# Design review: a minibinder against ribosomal protein uL23

## The starting design and how it sits

The target is large ribosomal subunit protein uL23 from Bacteroidota, and the binder is a helical miniprotein of 89 residues.

Target sequence: MANKFILIKPLITEKSEGLAGTQNNYCFQVDKRANKLEIKKAVQDMYSVAVVSVHTLVVPGKAKSRNTKSGVLKGRKPSFKKAYVRIGHGEEIDFFGGN

Starting binder sequence: WEYAFDLAMMVAFNRMDERGIDDDKLGEPLTETELIRLARRFARRKGKGAAAERFLALPDDEVTDELFLEVAEVMVGLYAEAVEEKLNQ

Backbone model:
């Protein structure tokens, strides 16, 4: 029921060919306070897939400086949580929604 | 390199799942910064080769996705093994 609020946005939306063994794996930015059970439910409810496992990782906020064509870009990215979700064999998430 | 990091973590977690390794037993969830530092430490100790040397020579913000992917396949295997050894003790 809270799929939208737990799952903030997908971070990898296409099948990967960069590393072997990443099929059936997806990465989401999720609510920092969400636990694995909440994330599992949200993905299963939103995409109607079976979730095999969920792993989470916290990305800490940090100051960033970059040299750009227009100068140095300064800022601070807030912390957020990533969820690495593996779905059942033969299933696939379609982020385009068919519609 | 965020894309390459996410792919490497997916592979690492899949390998941990296959081996029955439960990363929840490590305590607090790791941060991205800590995982990058772990990758550099493993590259120094165990990852001998041109890709590892280039990875160690560059600042974090200069590592390309391609270079990180070259190192990540080795580091993912080493990370999963290190976790397994810790849990089996």
């Amino acid at each position: 029921m809270a799929n939208k609020f737990i799952l903030i946005k997908p971070l990898i939306t296409e099948k990967s060919e960069g590393l072997a063994g990443t099929q059936n794996n997806y990465c989401f930015q999720v609510d920092k306070r969400a636990n694995k059970l909440e994330i599992k439910k949200a993905v299963q409810d939103m995409y109607s897939v079976a979730v095999v496992s969920v792993h989470t990782l916290v990305v800490p906020g940090k100051a960033k400086s970059r040299n750009t064509k227009s100068g140095v870009l300064k800022g601070r990215k807030p912390s957020f949580k990533k969820a690495y979700v593996r779905i059942g064999h033969g299933e696939e998430i379609d982020f385009f929604g068919g519609n | 390199w965020e894309y390459a990091f996410d792919l490497a973590m997916m592979v690492a977690f899949n390998r941990m799942d296959e081996r029955g390794i439960d990363d929840d037993k490590l305590g607090e969830p790791l941060t991205e910064t800590e995982l990058i530092r772990l990758a550099r430490r493993f590259a120094r100790r165990k990852g001998k080769g041109a890709a590892a040397e280039r990875f160690l020579a560059l600042p974090d913000d200069e590592v390309t996705d391609e270079l990180f992917l070259e190192v990540a396949e080795v580091m993912v295997g080493l990370y999963a093994e290190a976790v397994e050894e810790k849990l089996n003790q």

Every structure and binding outcome here comes from prediction, and none has been measured.

The binder's first helix lies across a sheet of the target. Binder F5, M9, M10 and F13 cover a surface that includes target C27, H55, L57 and Y84. Acidic groups flank this patch: binder D6 pairs with target K82 and hydrogen-bonds to target Y84, while binder D17 engages target S53, H55 and R86. Binder L7, V11 and L69 gather around target L19. Beyond the first helix, binder D23 and D24 form salt bridges with target K36, and binder E32 makes a backbone hydrogen bond with target V58.

Changes always refer to the binder. Each variant is built on and compared with the baseline, the best design up to that point.

## The first helix and the target's sheet

E2S, near the start of the first helix, is predicted to be neutral. Neither glutamate nor serine has a lasting contact with the target in this pose, so the charge appears to contribute little. The starting design remains the baseline.

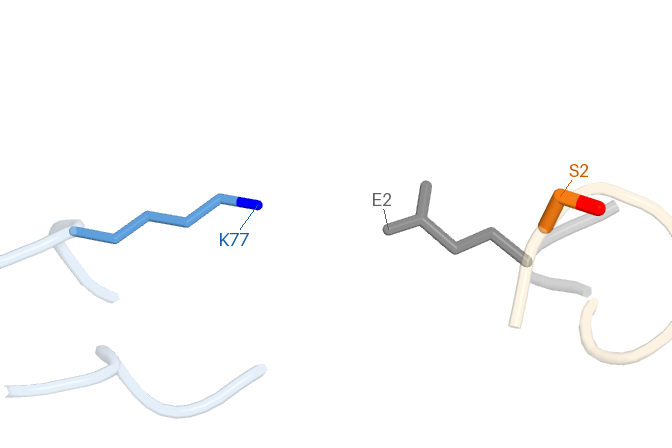
E2S is shown near target K77, with the old side chain in gray, the new one in orange and the target in blue. Here and below, any dashes link polar atoms that lie close in one sampled model; the text counts only contacts that most of the models share.

D6L with D17T, both in the first helix, is predicted to be strongly deleterious. In the baseline, these aspartates form salt bridges with target K82 and R86 and hydrogen bonds with target S53, H55 and Y84. The model cannot place the variant reliably, so its contacts are unknown. Losing both charges is a plausible cause, especially as a leucine side chain cannot hydrogen-bond either, but this variant alone cannot divide the blame. Both changes are dropped.

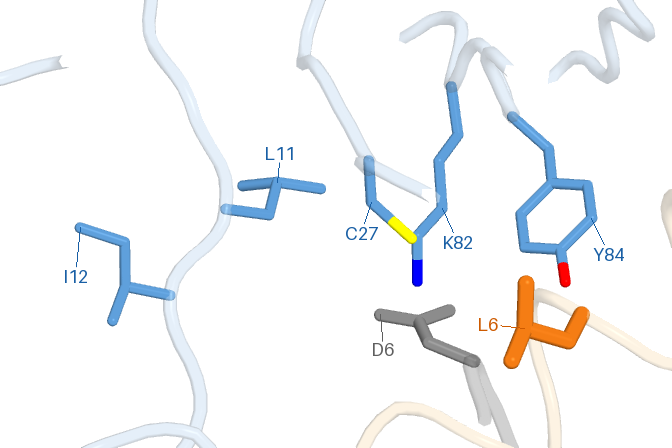
D6L is shown among target L11, I12, C27, K82 and Y84.

With M10I and V11S in the middle of that helix, the design is about as likely to bind, by the model. Isoleucine still meets target T22, N25 and Y84, but lacks methionine's reach to target I12, Y26 and C27. Serine stays against target L19 and loses target T22, while binder N14 loses its hydrogen bond to target R86. The patch seems to tolerate lighter coverage, and the baseline stands.

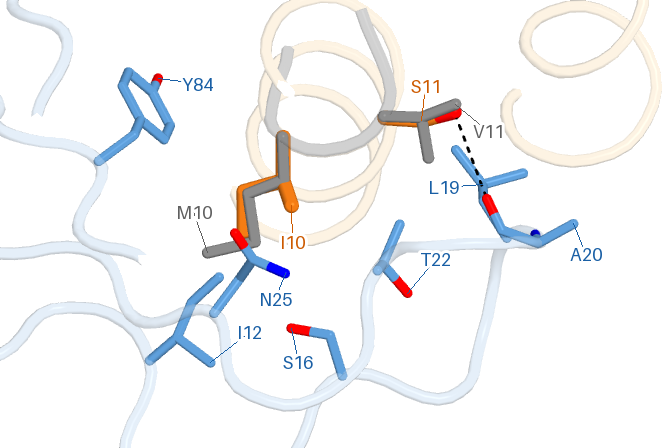
M10I and V11S appear with target residues including I12, L19, T22, N25 and Y84.

## Around target L19 and V58

F68M, in the fourth helix, is predicted to stabilize the complex greatly. The phenylalanine has no persistent target contact, whereas methionine grazes target L19, and binder D65 also comes to rest against that leucine. A flexible side chain may let the fourth helix settle against this hydrophobic spot where a rigid ring does not, although the new contacts are modest for so large a gain. This variant becomes the baseline.

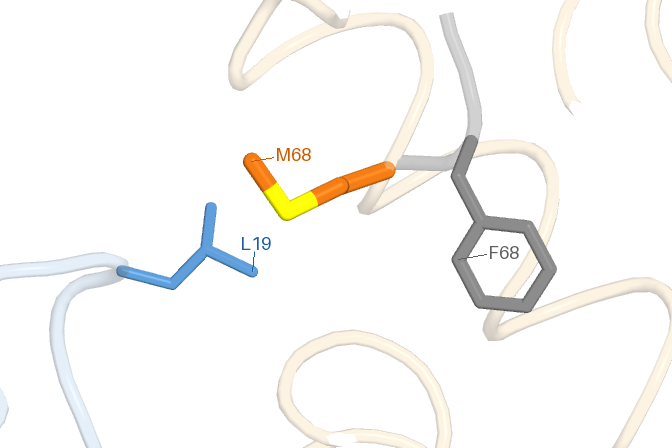
F68M is shown beside target L19, with the old binder overlaid on the new pose.

When L7I in the first helix is combined with E32H in the second, the modelled interface deteriorates sharply. Leucine lightly contacts target S16, L19 and T22, while isoleucine rests on target L19 alone. Histidine preserves the backbone bond to target V58, but loses glutamate's salt bridge to target K82 and its contact with target V59. Binder P29 also leaves target T56. The lost charge pair could be responsible, as could a beta-branched residue in the helix; the two are not separated. Neither is kept.

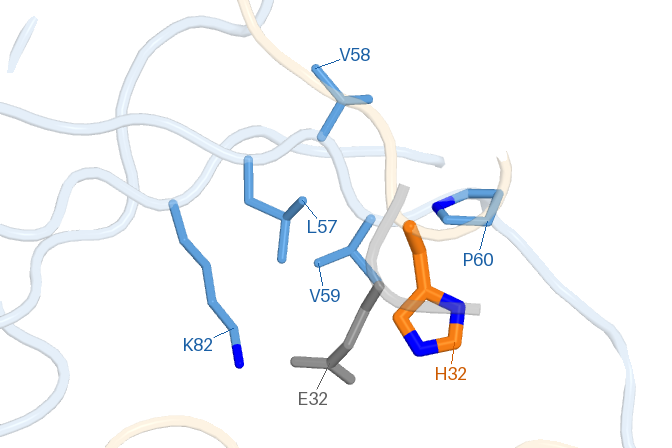
E32H is shown with target L57, V58, V59, P60 and K82.

## The connecting loop and the ends of the binder

K25A, in the loop after the first helix, makes the design far less likely to bind, by the model. Neither lysine nor alanine holds a target contact, although binder N14 loses a hydrogen bond to target N25. The contacts do not explain a loss this large. The lysine may help shape the loop that carries binder D23 and D24, and it stays.

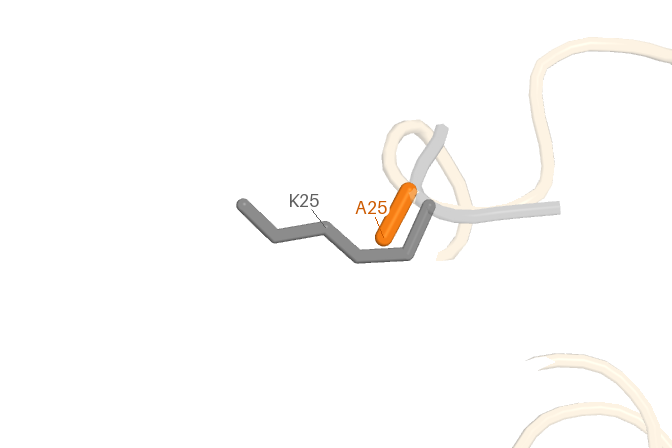
K25A is shown with no target residue close enough to draw.

W1F and F5Y, at the amino end of the binder, are together predicted to destabilize the complex severely. Tryptophan at position 1 lies against target L11, a contact that phenylalanine does not keep. At position 5, firm contact with target L57 gives way to glancing contacts with target L57, K82 and Y84. Elsewhere, binder D6 and L7 gain target I12 and T22 respectively, while binder T31 and D65 lose target V58 and L19. The added hydroxyl may fit poorly and shift the pose, but its effect is not isolated. The baseline is unchanged.

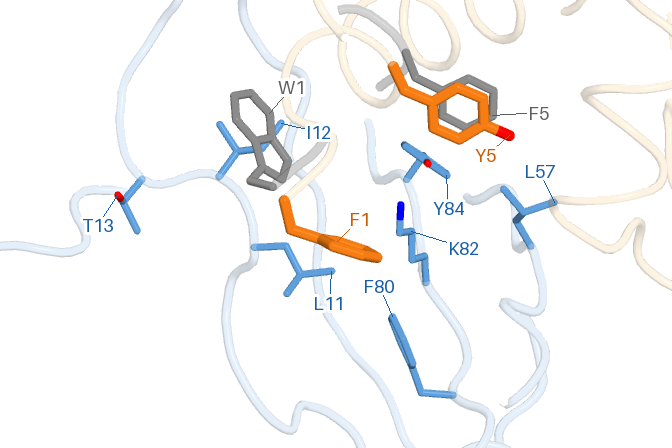
W1F and F5Y appear with target residues including L11, L57, K82 and Y84.

W1S, paired with A82L in the fourth helix, is predicted to be beneficial. Serine gives up the contact with target L11, and position 82 has no lasting target contact with either side chain. Binder M10 also loses target Y84, and binder E32 loses target V59, so the contacts do not account for the gain. Leucine might improve the binder's own packing, or a small polar residue might suit the chain end. Both changes join F68M in the baseline.

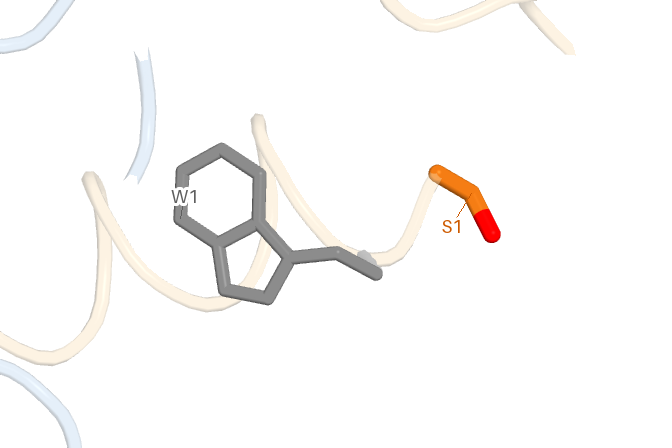
W1S is shown with the old binder overlaid on the new pose and no target residue within drawing range.

E2S, made on this new baseline, is predicted to be neutral. Here the glutamate does form a salt bridge with target K82, which serine loses, while binder E32 gains contacts with target L57 and V59. Binder D6 and E32 also pair with that lysine, which may make another acidic partner dispensable. The change is not carried forward.

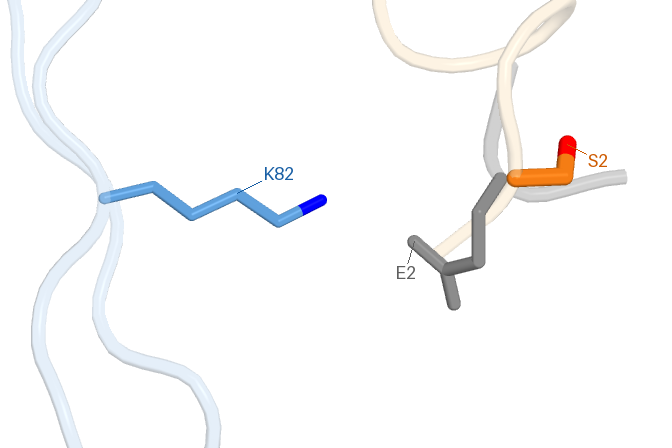
E2S is shown next to target K82.

## The rim at target P60 and positions away from the interface

R15M in the first helix, with T31I just before the second, leaves the modelled interface neither better nor worse. Position 15 has no regular target partner in either form. Threonine lies against target V58 and P60, and isoleucine retains only the proline. Binder T33 gains target P60 as binder M10 loses target T22. These small exchanges may cancel, and the baseline stays.

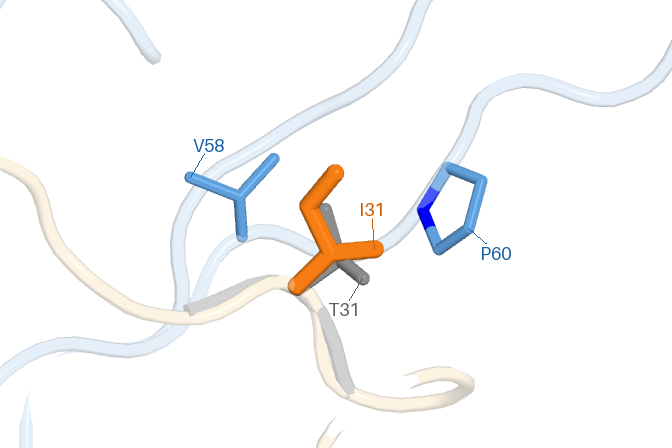
T31I is shown alongside target V58 and P60.

L87A, near the end of the fourth helix, is predicted to be neutral. Neither side chain engages the target, and alanine suits a helix well, which may be why the truncation is tolerated. The baseline keeps leucine.

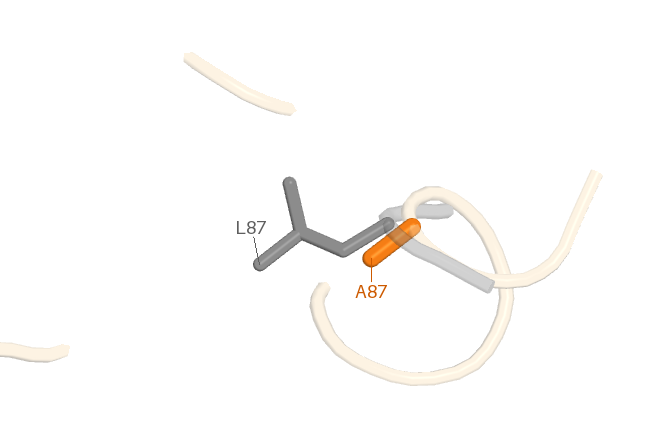
L87A appears without target residues, as none is near enough to draw.

A variant carrying E2D and T31Y is no more or less likely to bind, by the model. The shorter aspartate loses the salt bridge to target K82. Tyrosine covers target V58 and P60 just as threonine does, while binder E32 gains target V59 and binder T33 gains target P60. The rim seems to have room for a ring, but the pair offers no net advantage and is set aside.

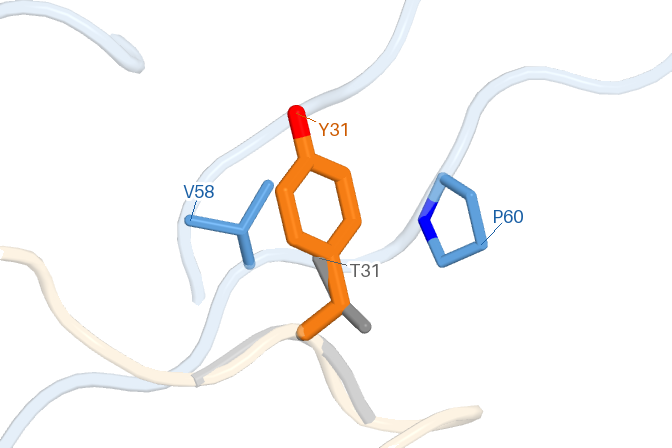
T31Y is shown with target V58 and P60.

A52F, in the third helix, is predicted neither to stabilize nor to destabilize the complex. Phenylalanine finds no more of a target partner than alanine does, and binder M10 loses its contact with target T22. The extra bulk appears to fall outside the binding face, and it is not adopted.

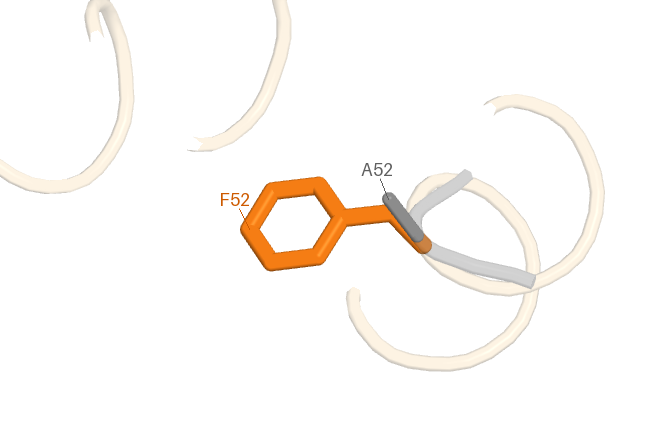
A52F is shown with no target residue in drawing range.

E2D with T31F is predicted to be neutral. Position 2 again loses target K82, the ring rests on target V58 and P60, and binder E32 and T33 gain target V59 and P60 respectively. The match with the tyrosine variant suggests that the ring's hydroxyl matters little here. The baseline holds.

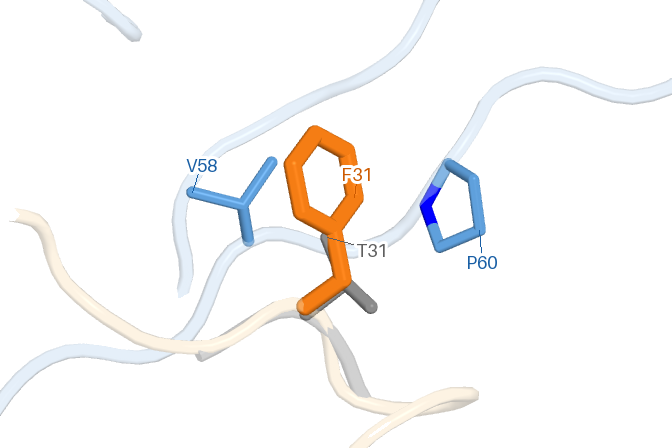
T31F appears beside target V58 and P60.

## The hydrophobic contacts

With L69F in the fourth helix, the modelled interface is about as good as before. Leucine contacts target L19, and phenylalanine extends that to target A20. Target L19 is already well surrounded, so a larger neighbour may have little left to bury. Leucine is retained.

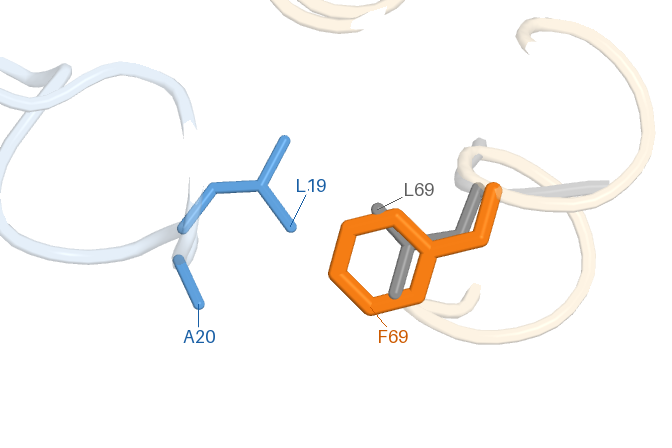
L69F is shown against target L19 and A20.

A8L and M10F, both in the first helix, are together predicted to be neutral. Position 8 makes no sustained target contact either way. Phenylalanine keeps methionine's contacts with target T22, N25, Y26 and C27 and adds target I12 and Y84, while binder M9 gains target L57. Broader coverage does not bring a better prediction in this pair, and neither change is kept.

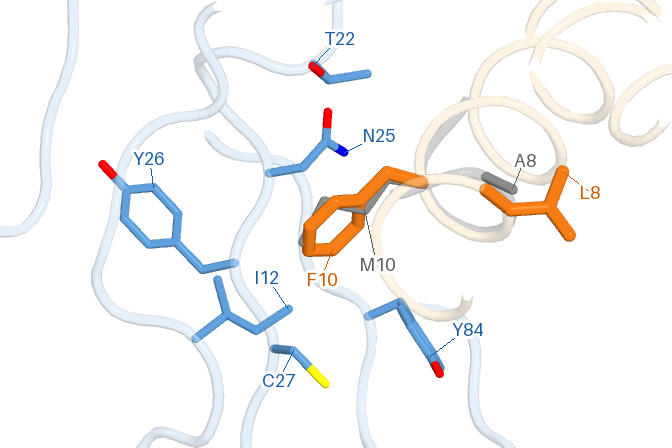
A8L and M10F are shown with target I12, T22, N25, Y26, C27 and Y84.

L35A, in the second helix, leaves the design about as likely to bind, by the model. Leucine sits against target L57, which alanine only brushes, and binder E32 gains target V59. Binder F5 also covers target L57, perhaps making the leucine partly redundant. The baseline remains as it is.

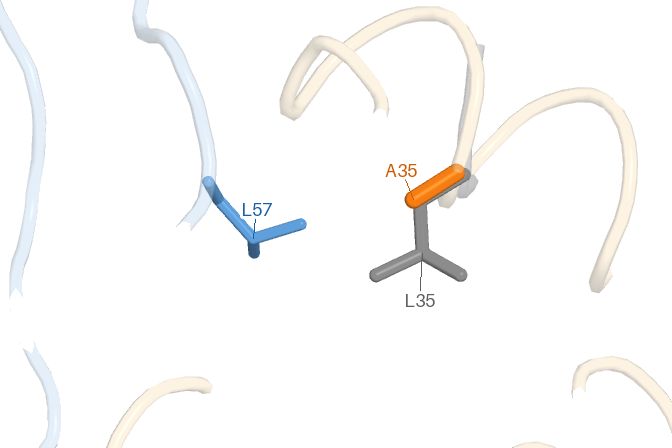
L35A is shown next to target L57.

## The polar patch around target R86

D17T on its own is predicted to be neutral. Aspartate's hydrogen bonds to target S53 and H55 shrink to light contacts, and the salt bridge to target R86 disappears. Binder D23 also loses its hydrogen bond to target H55. These polar interactions may gain little over contact with water. The result points to D6L, alone or in combination, as the source of the large loss in the earlier pair. Aspartate stays in the baseline.

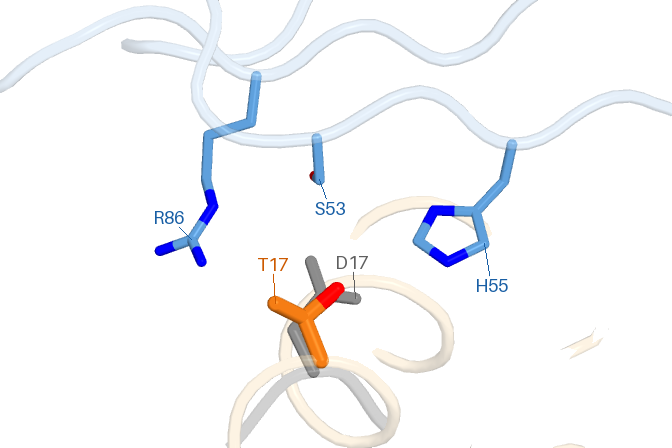
D17T is shown with target S53, H55 and R86.

N14E, one helical turn away, is predicted to leave the stability of the complex about the same. Asparagine hydrogen-bonds to the backbone of target G21 and to target N25 and R86. Glutamate keeps the bond to target N25 and lies against target R86 without forming a salt bridge. Placing an acid beside a base evidently does not guarantee a charge pair, and the change is not taken up.

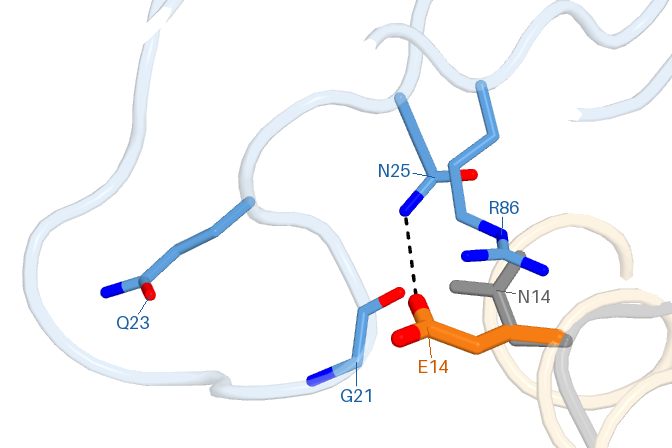
N14E appears among target G21, Q23, N25 and R86.

## The whole interface

The highest-ranked design carries W1S, F68M and A82L, and by the model it is far more likely to bind than the start.

Final binder sequence: SEYAFDLAMMVAFNRMDERGIDDDKLGEPLTETELIRLARRFARRKGKGAAAERFLALPDDEVTDELMLEVAEVMVGLYAELVEEKLNQ

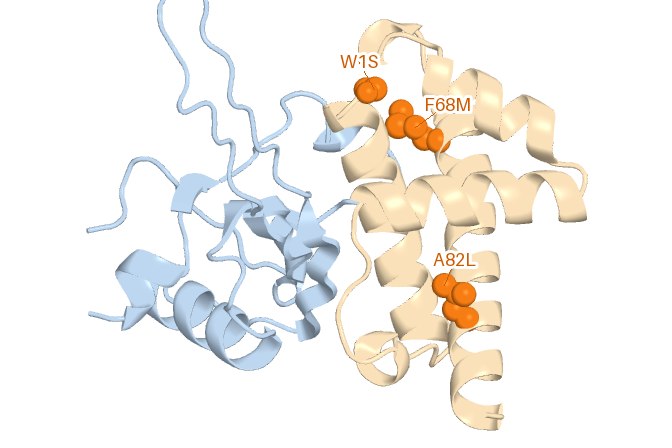
The final complex is shown with the target in pale blue, the binder in pale orange and the side chains from W1S, F68M and A82L as orange spheres.

The predictions favor a helix that lays hydrophobic side chains across the target's sheet, with binder F5, M9, M10 and F13 covering the region of target C27, H55, L57 and Y84. They also favor a largely nonpolar cluster around target L19, formed by binder L7, V11, M68 and L69. Methionine in place of phenylalanine at position 68 is the only gain traced to a single change. Binder S1 and L82 are supported only as a pair.

The favored designs keep acidic side chains at binder positions 6 and 32, facing target K82, along with backbone pairing to target V58. The evidence for those acids comes from paired changes, as does the caution against L7I and against F5Y with W1F. K25A is disfavored on its own, even though that lysine has no steady partner on the target.

The predictions are more permissive at binder positions 2, 10, 11, 14, 17, 31, 35 and 69, where the substitutions tried, some only in pairs, make little difference. They give no reason to add aromatic bulk at positions 10, 31, 52 or 69 merely to reach more of the target.